# Nanobody variants against maize PYRD

The target was the chloroplastic riboflavin biosynthesis protein PYRD from Zea mays.

Target sequence: PRLAAGALSGRCQAQAAGDLDDAHYMRRCVELARKAAGHTSPNPMVGCVIVRDGRVVGEGFHPKAGQPHAEVFALRDAGNLAENATAYVSLEPCNHYGRTPPCTEALINAKVKEVVVGMTDPNPIVASKGIEKLQGAGISVRVGVEEALCRKLNEAYIHRMLTGKAFATLRATLSMNGIITNQIGKGADQSGGYYSQLMKEYDGVIISSDLAKMSALPLSREAGTNQPLCIIIAQGESSRLHIPSLSQEHASRAIVLADSPVTVEPAGVEVAVFRQIDLESILQLLAQRGLCSVLVDFREAGESFASLLNDFQEDKLVQKVVVEVLPFWLASDGLSNLAFGGSQSFPLKNLELRDVNGSVLLEGYV

Starting nanobody, numbered sequentially along the chain: EVQLVESGGGLVQPGRSLTLSCAASGFTFSEYSNSWYRQAPGKQRELVAAINKGYTLYADSVKGRFTISRDNAKNSIYLQMNSLRPEDTALYYCALKGYEITGTKYKYLDYWGQGTQVTVSS

Predicted complex (target, then binder):
């Protein structure tokens, strides 16, 4: 890392200014890519911005699986203005044939001068193949602009590519004095709220059977969204489980994972029975079903549901933690209602926070 | 069948003006970038001006003298050439280049007109 800011020659300052311009355009790529959140799985979210003479002349993003990639939309938008332009793309352009020609060929045919890539493809079989193809055609390629932001954009995709397993996030709500609560922040589950947006971003959400019996199943209220598969954990359950918020028409939105046979109302909800339910087995099942991302929503958690999270750091089963801190100080009879139990202490990495309608939303990586 | 037909070329004196036009049939200009290229004798074809939805672009050699415009109702583009110089002598081509996306598929379009000659001389 260079100490580039502020004190250098005019050439170094021009490079630093150019680096800031690169970052600006790459952040725009990420912004564009996010428009497809919840629609591209198992494909990554990708954005592309084409710049000529300091001006954006084309923009695009990958809108959903099966559609053309971001680069093609950006090139259509730019037309002839793509010639001798710089194309910014959040993920290495693809270099394989499918139903359409690869994005590297689209960029080459448009005669772009330069391609700036946020991150290389995490799939080791294809990594760098797109970059090499572009360079072989005489196109200048720079890699790594806003790489951390680009990786965060597709953290679930990367995890799936590297491990074969679904990316898992633990979500919980705490009072200001550290007491786990079953509530979510005011407005969080409405359109534009962080909880509604999380439901849009994850392929599945894991909840307790107690939550399913007592509350509406988690949903996104964002327009045009694909709803997550709701995975209901029923341990020690009686022979019947009633999910009052789920209609028979929408039974396919839920699956029940149980440790004994259970009859579910409404009819048509899939039930899978296991000898022992643990988080690893749940994540394996969900990955086999094609889910790339799963949120564990820690609400209405009895002792058995909470036990799924014992030592989750040690087994690398959960990658991310999201905690909403409510602006309340709750009464307590003692220290027994502090945060999650567990056998180990560990720091969270890359902690970030933001204000969400009077609550604080914290996220960090295990 | 896509056709691009240029017109308006001719012989003019230095300092005078000329307007080139390009009419398209079989395709709609308003969805895509459109451009004028020129090729002087012994030289490679070069971009002169381009227009898309939000932007125009000009070669440095013609900035301030040439203006590209588009009339979507007539499905035509124009090149107004002012203050012509002998160096502007060339065969001028109308082009439509870029990607067409239809559903899940896309293809590259690369259509050219026949060209119209512009000669600037005393």
């Amino acid at each position: 890392p260079r100490l580039a800011a502020g004190a250098l020659s005019g050439r170094c300052q021009a490079q630093a200014a150019g680096d800031l311009d690169d970052a600006h355009y790459m952040r725009r790529c990420v912004e564009l890519a996010r428009k497809a959140a919840g629609h591209t799985s198992p494909n990554p979210m990708v954005g592309c911005v084409i710049v000529r003479d300091g001006r954006v002349v084309g923009e695009g993003f990958h809108p959903k699986a099966g559609q053309p990639h971001a680069e093609v939309f950006a090139l259509r938008d730019a037309g002839n203005l793509a010639e001798n332009a710089t194309a910014y793309v959040s993920l290495e352009p693809c270099n394989h044939y499918g139903r359409t020609p690869p994005c590297t060929e689209a960029l080459i045919n448009a005669k772009v001068k330069e391609v700036v890539v946020g991150m290389t493809d995490p799939n080791p079989i294809v990594a760098s193949k797109g970059i090499e193809k572009l360079q072989g055609a005489g196109i200048s390629v720079r890699v790594g602009v806003e790489e951390a932001l680009c990786r965060k954009l597709n953290e679930a995709y990367i995890h799936r590519m590297l491990t074969g397993k679904a990316f898992a996030t633990l979500r919980a709500t705490l009072s200001m004095n550290g007491i786990i609560t079953n509530q979510i922040g005011k407005g969080a589950d409405q359109s534009g709220g962080y909880y509604s947006q999380l439901m849009k971003e994850y392929d599945g959400v894991i909840i307790s059977s107690d939550l399913a019996k007592m509350s509406a199943l988690p949903l996104s209220r964002e327009a045009g969204t694909n709803q997550p598969l709701c995975i209901i954990i029923a341990q020690g359950e009686s022979s019947r489980l009633h999910i009052p918020s789920l209609s028979q028409e929408h039974a396919s939105r839920a699956i029940v994972l149980a440790d004994s046979p259970v009859t579910v109302e409404p009819a048509g909800v899939e039930v899978a029975v296991f000898r022992q339910i643990d988080l690893e087995s749940i994540l394996q099942l969900l990955a086999q079903r094609g889910l790339c991302s799963v949120l564990v929503d820690f609400r209405e958690a009895g002792e058995s549901f909470a036990s799924l999270l014992n030592d989750f750091q040690e087994d690398k089963l959960v990658q991310k933690v999201v905690v909403e801190v409510l602006p309340f100080w709750l009464a307590s009879d003692g220290l027994s209602n502090l945060a999650f139990g567990g056998s180990q202490s560990f720091p969270l990495k890359n902690l970030e926070l933001r204000d969400v309608n009077g609550s604080v939303l914290l996220e960090g990586y295990v | 069948e896509v056709q691009l037909v240029e017109s308006g070329g001719g012989l003019v004196q230095p300092g005078r003006s000329l307007t080139l036009s390009c009419a398209a049939s079989g395709f709609t200009f308003s969805e895509y970038s459109n451009s004028w290229y020129r090729q002087a004798p012994g030289k490679q074809r070069e971009l002169v001006a381009a227009i898309n939805k939000g932007y125009t672009l000009y070669a440095d050699s013609v900035k301030g003298r040439f203006t590209i415009s588009r009339d979507n109702a007539k499905n035509s583009i124009y090149l107004q050439m002012n203050s012509l110089r002998p160096e502007d002598t060339a065969l001028y081509y109308c082009a439509l280049k870029g990607y067409e996306i239809t559903g899940t598929k896309y293809k590259y379009l690369d259509y050219w007109g026949q060209g119209t000659q512009v000669t600037v001389s005393s």

All structures and changes in binding described here were computed, not measured.

## CDR1 and CDR3 against the target's loops

The first step was S35L in the binder's CDR1, where the serine formed a hydrogen bond with target N80. The mutant's predicted binding was diminished relative to the starting design, which remained the reference. The leucine variant could not be placed reliably on the target. A bulky, nonpolar side chain may have crowded N80 while offering its amide no hydrogen bond.

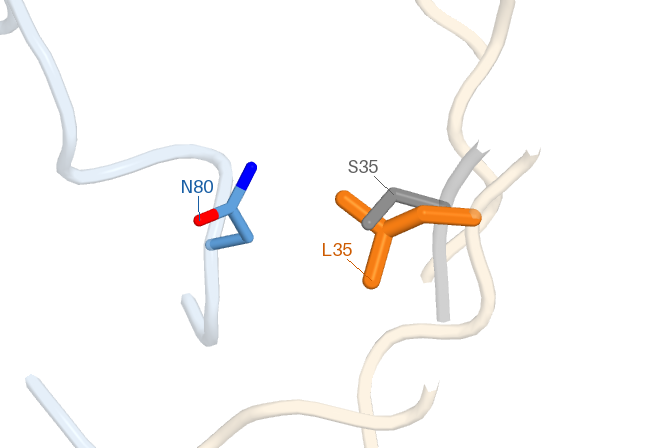
Close-up of S35L with target N80, showing the old side chain in gray, the new one in orange and the target in blue. Each close-up shows one of several predicted models, with close polar atoms joined by dashes; the description keeps to bonds found in a majority of the models.

The mutation S35N replaced the same serine, hydrogen-bonded to target N80, with an amide. In this variant, modelled binding was about as strong as in the reference, and the mutation was not kept. N35 retained the hydrogen bond and also rested against N80. Binder N52 and Y55 gained hydrogen bonds to the target backbone, but Y55 lost contact with target R55, and binder K53 approached the similarly charged target R76. These gains and costs may have cancelled.

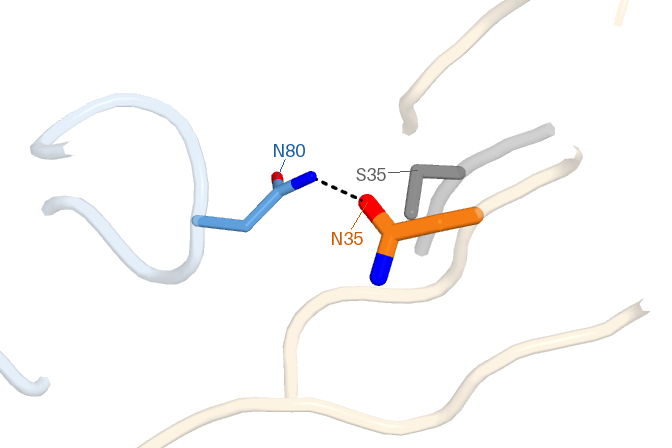
Close-up of S35N with target N80.

In CDR3, T104Y put an aromatic ring in place of a threonine that lay against target G66. Predicted affinity was compromised, so the threonine stayed. No dependable bound arrangement emerged, leaving the cause uncertain. Because contact with a glycine means a close approach to the backbone, there may have been too little room for tyrosine.

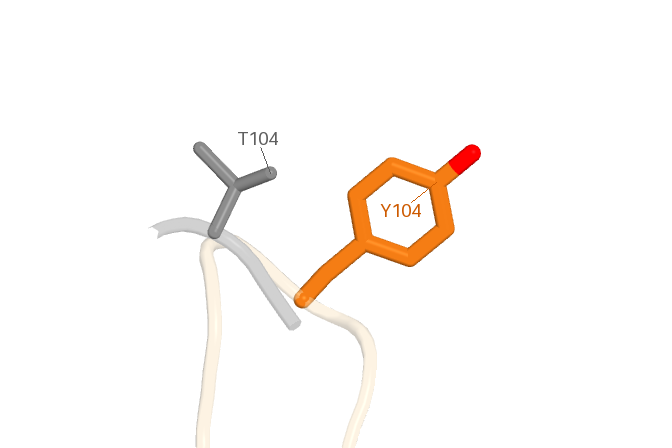
Close-up of T104Y, with the old binder overlaid on the new pose and no target residue near enough to draw.

The next step, S35G, removed the side chain that bonded to target N80. This variant's predicted binding far outperformed that of the starting design, and it became the reference. G35 itself only grazed N80, but binder K97 gained a backbone-to-backbone hydrogen bond with that residue, and binder Y108 engaged target N109. The vacated space probably let N80 settle against the CDR3 main chain. On this reading, the side chains tried at position 35 were all obstacles, with serine and asparagine partly repaying the cost through hydrogen bonding.

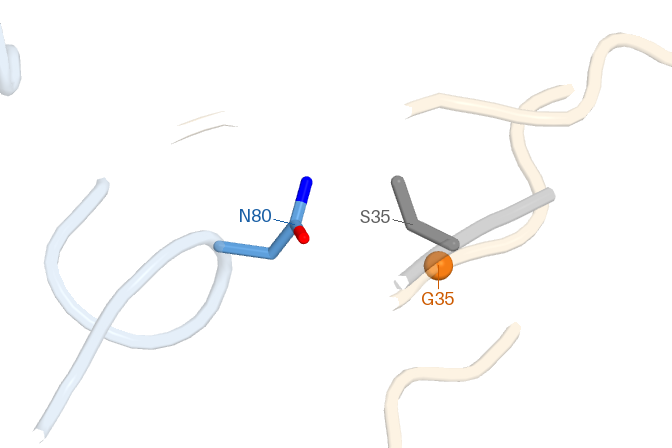
Close-up of S35G with target N80.

## The CDR3 flanks and the CDR2 contact

The mutation Y108T shortened a CDR3 tyrosine that leaned on target N109 and formed a hydrogen bond to its backbone. For binding to the target, the change was predicted to be detrimental, and it was dropped. T108 made only marginal contact with N109. Threonine still had a hydroxyl but probably lacked the reach and surface of the ring, and new contacts made by binder N34, Y55 and L57 apparently did not compensate.

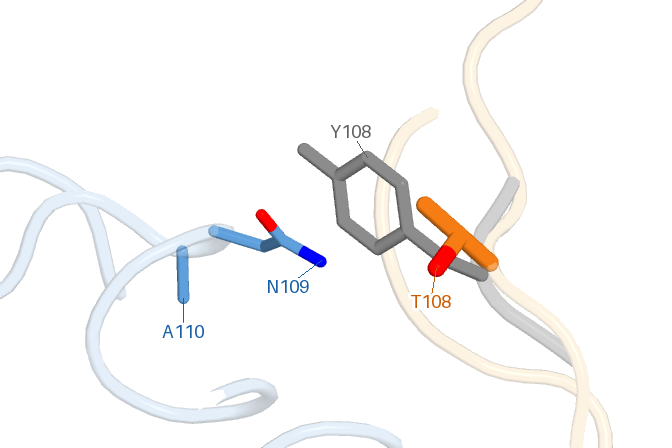
Close-up of Y108T with target N109 and A110.

In CDR2, Y55W enlarged a ring that sat against target R55, V57 and L81. In this binder, the mutation did not appreciably alter computed binding, and the reference was retained. W55 touched the same target residues. Binder L57 reached target D53 and the backbone of binder A95 bonded to target N80, while binder S33 and N52 lost hydrogen bonds to target N80 and V57, respectively. The larger ring seemed to redistribute contacts without net benefit.

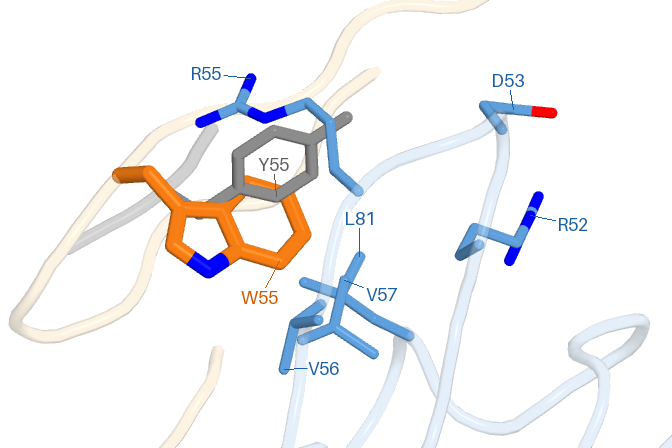
Close-up of Y55W with nearby target residues, including R55, V57 and L81.

The mutation K97L replaced a CDR3 lysine that packed against target N80, shared a backbone hydrogen bond with it and lay near the positive charge of target K111. The mutant's predicted binding was greatly diminished, and lysine was kept. The model gave no trustworthy placement from which to read new contacts. Any relief of charge repulsion was apparently outweighed, perhaps because branched leucine fitted beside N80 less well than the slender, flexible lysine.

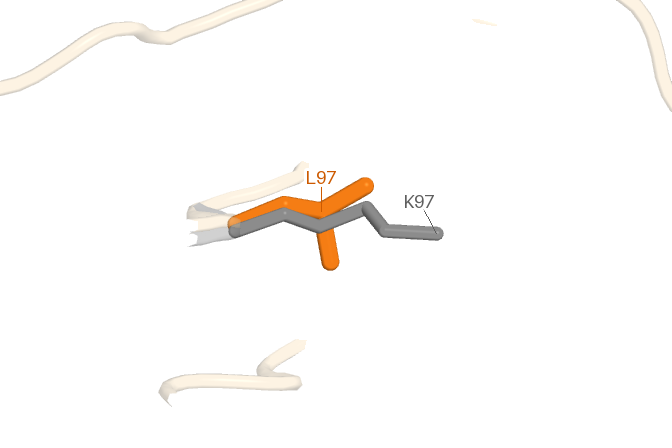
Close-up of K97L, with the old binder overlaid on the new pose and no target residue near enough to draw.

With Y55N, a small amide replaced the ring lying against target R55, V57 and L81. Modelled binding in this variant was far stronger than in the reference, and the mutation was carried forward alongside S35G. N55 stayed against target V57 and formed a hydrogen bond to the backbone of target V56. Farther away, binder S33 packed against target N80, and the backbones of binder N34 and A95 bonded to it. Since tryptophan had made little difference, this target strand appeared better served by a short polar partner for its backbone than by aromatic surface.

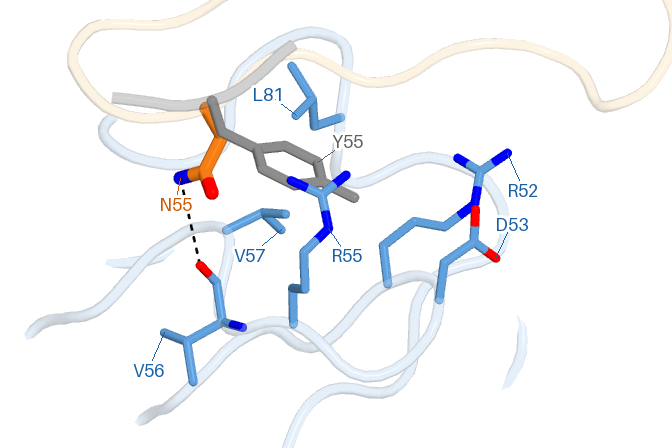
Close-up of Y55N with nearby target residues, including R55, V56, V57 and L81.

## Around target N80

The mutation N34Q lengthened a CDR1 residue that bonded to target N80 through its backbone. Predicted affinity was essentially unaltered, and the reference stood. Q34 kept the bond, and binder Y99 added contact with target V72. A main-chain interaction could plausibly tolerate the exchange of one neutral amide for another.

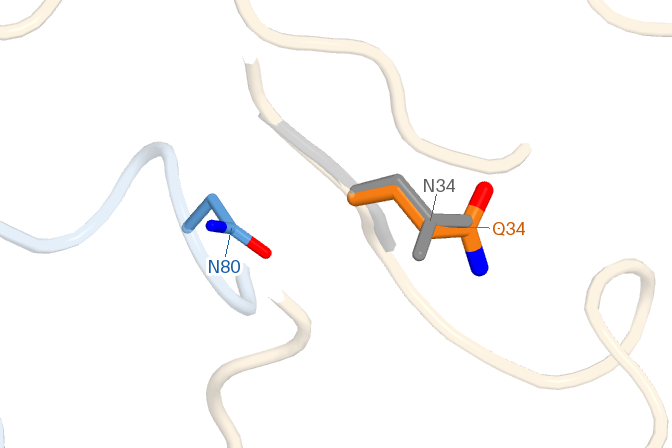
Close-up of N34Q with target N80.

At the same position, N34D placed a negative charge on the residue whose backbone met target N80. The variant's computed binding fell far short of the reference, and it was set aside. D34 kept the backbone bond, and binder K53 gained a salt bridge with target D77. However, binder S33 and Y37 lost hydrogen bonds to N80, and binder N52 lost its bond to the backbone of target V57. Aspartate is close to asparagine in size, so its charge was the likelier source of the disturbance.

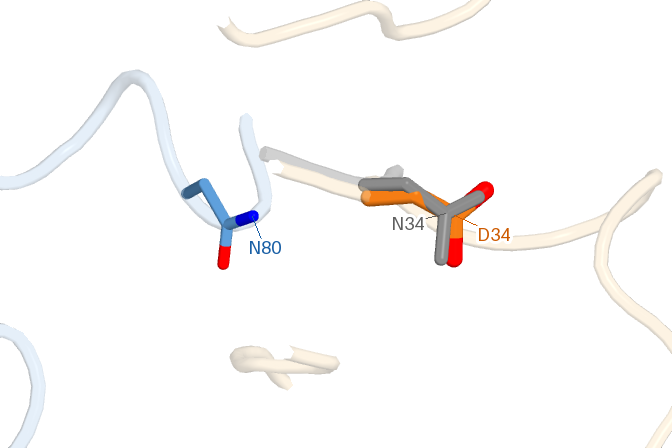
Close-up of N34D with target N80.

In CDR3, L96E substituted glutamate for a leucine that only brushed target N80. As far as predicted binding went, this was highly detrimental, and leucine was retained. E96 had no consistent contact with the target. Binder S33 lost its contact with target G79 and its hydrogen bonds to N80, although binder Y32 and Y37 gained packing. The leucine may have supported the neighbouring loops from within, a role poorly suited to a charged side chain.

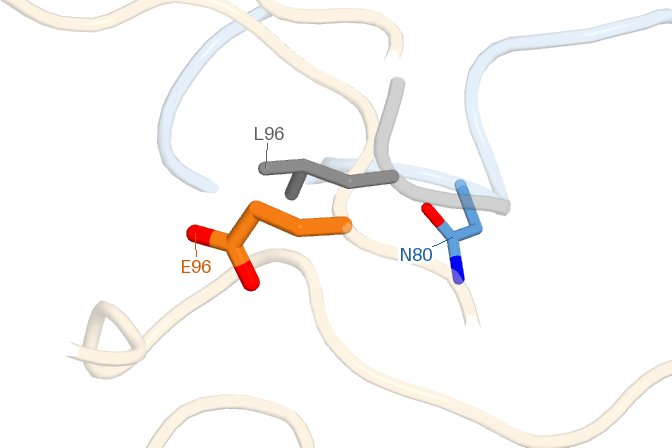
Close-up of L96E with target N80.

The mutation N34M introduced a flexible, nonpolar side chain where the asparagine's backbone bonded to target N80. In this binder, it slightly boosted predicted binding and joined S35G and Y55N in the reference. M34 made the same backbone bond and nothing changed elsewhere, so the contacts did not explain the small gain.

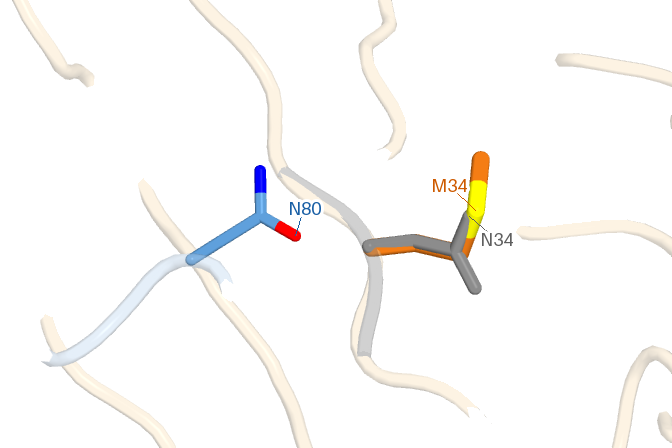
Close-up of N34M with target N80.

At the base of CDR3, A95Q enlarged an alanine that also bonded to target N80 through its backbone. The mutant's modelled binding was diminished, and alanine stayed. Q95 bonded to N80 through its side chain instead. Binder K97 lost its backbone-to-backbone bond with N80, and binder N55 lost hydrogen bonds to target R55 and V56. The longer side chain probably shifted the binder, at a cost that new contacts with target V72, E83 and A110 did not cover.

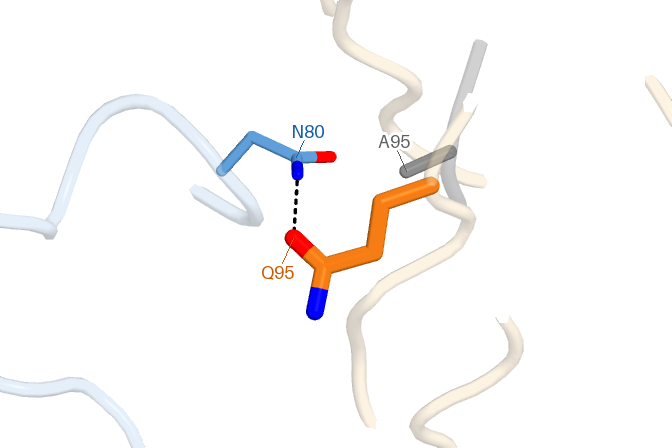
Close-up of A95Q with target N80.

## The middle of CDR3

The mutation I101W replaced an isoleucine nestled among target P68, V72, F73 and R76. Binding in this variant was expected to be weaker than in the reference, and the mutation was not adopted. W101 touched target Q67 and P68 but no longer met the helix residues V72, F73 and R76. Binder T104 and Y106 also lost contact with target G66 and T100, respectively. The indole was probably too large for the site and was displaced toward the adjoining target loop.

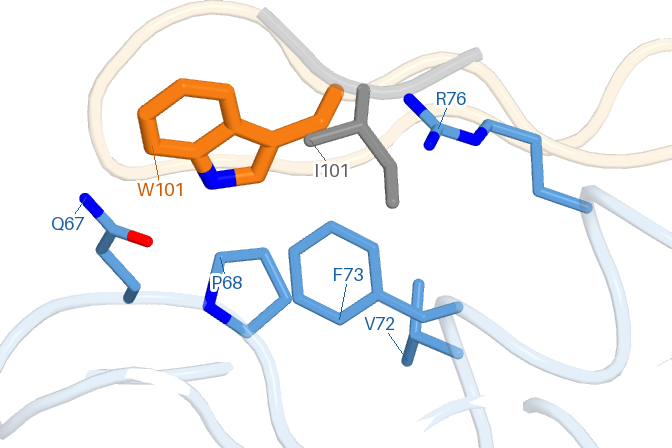
Close-up of I101W with target Q67, P68, V72, F73 and R76.

## The interface as a whole

The best design combined N34M, S35G and Y55N. It was predicted to bind far better than the starting nanobody, and its interface was modelled with confidence.

Final sequence: EVQLVESGGGLVQPGRSLTLSCAASGFTFSEYSMGWYRQAPGKQRELVAAINKGNTLYADSVKGRFTISRDNAKNSIYLQMNSLRPEDTALYYCALKGYEITGTKYKYLDYWGQGTQVTVSS

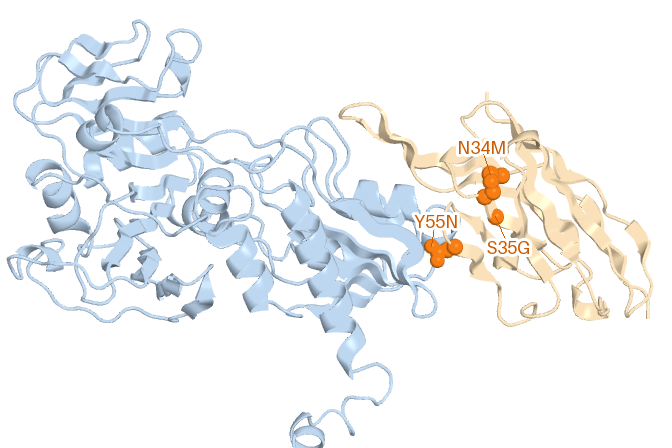
The final complex, with the target in pale blue, the binder in pale orange and side chains that differ from the start as orange spheres.

The predictions favored a binder that gave target N80 room and surrounded it with hydrogen bonds, from binder S33 and Y37 and the backbones of positions 34, 95 and 97. Among the residues tried, this meant glycine at 35, alanine at 95, leucine at 96, lysine at 97 and an uncharged residue at 34, with methionine slightly ahead. At the target strand from R55 to V57, they favored a short hydrogen-bonding side chain at binder position 55 over an aromatic one.

Along CDR3, the preferred residues were a compact hydrophobic isoleucine at 101 against the target helix, a small threonine at 104 beside target G66, and a tyrosine at 108 long enough to reach target N109. The predictions argued against negative charge at binder positions 34 and 96, leucine at 35 or 97, a short side chain at 108, and added bulk at 95, 101 or 104.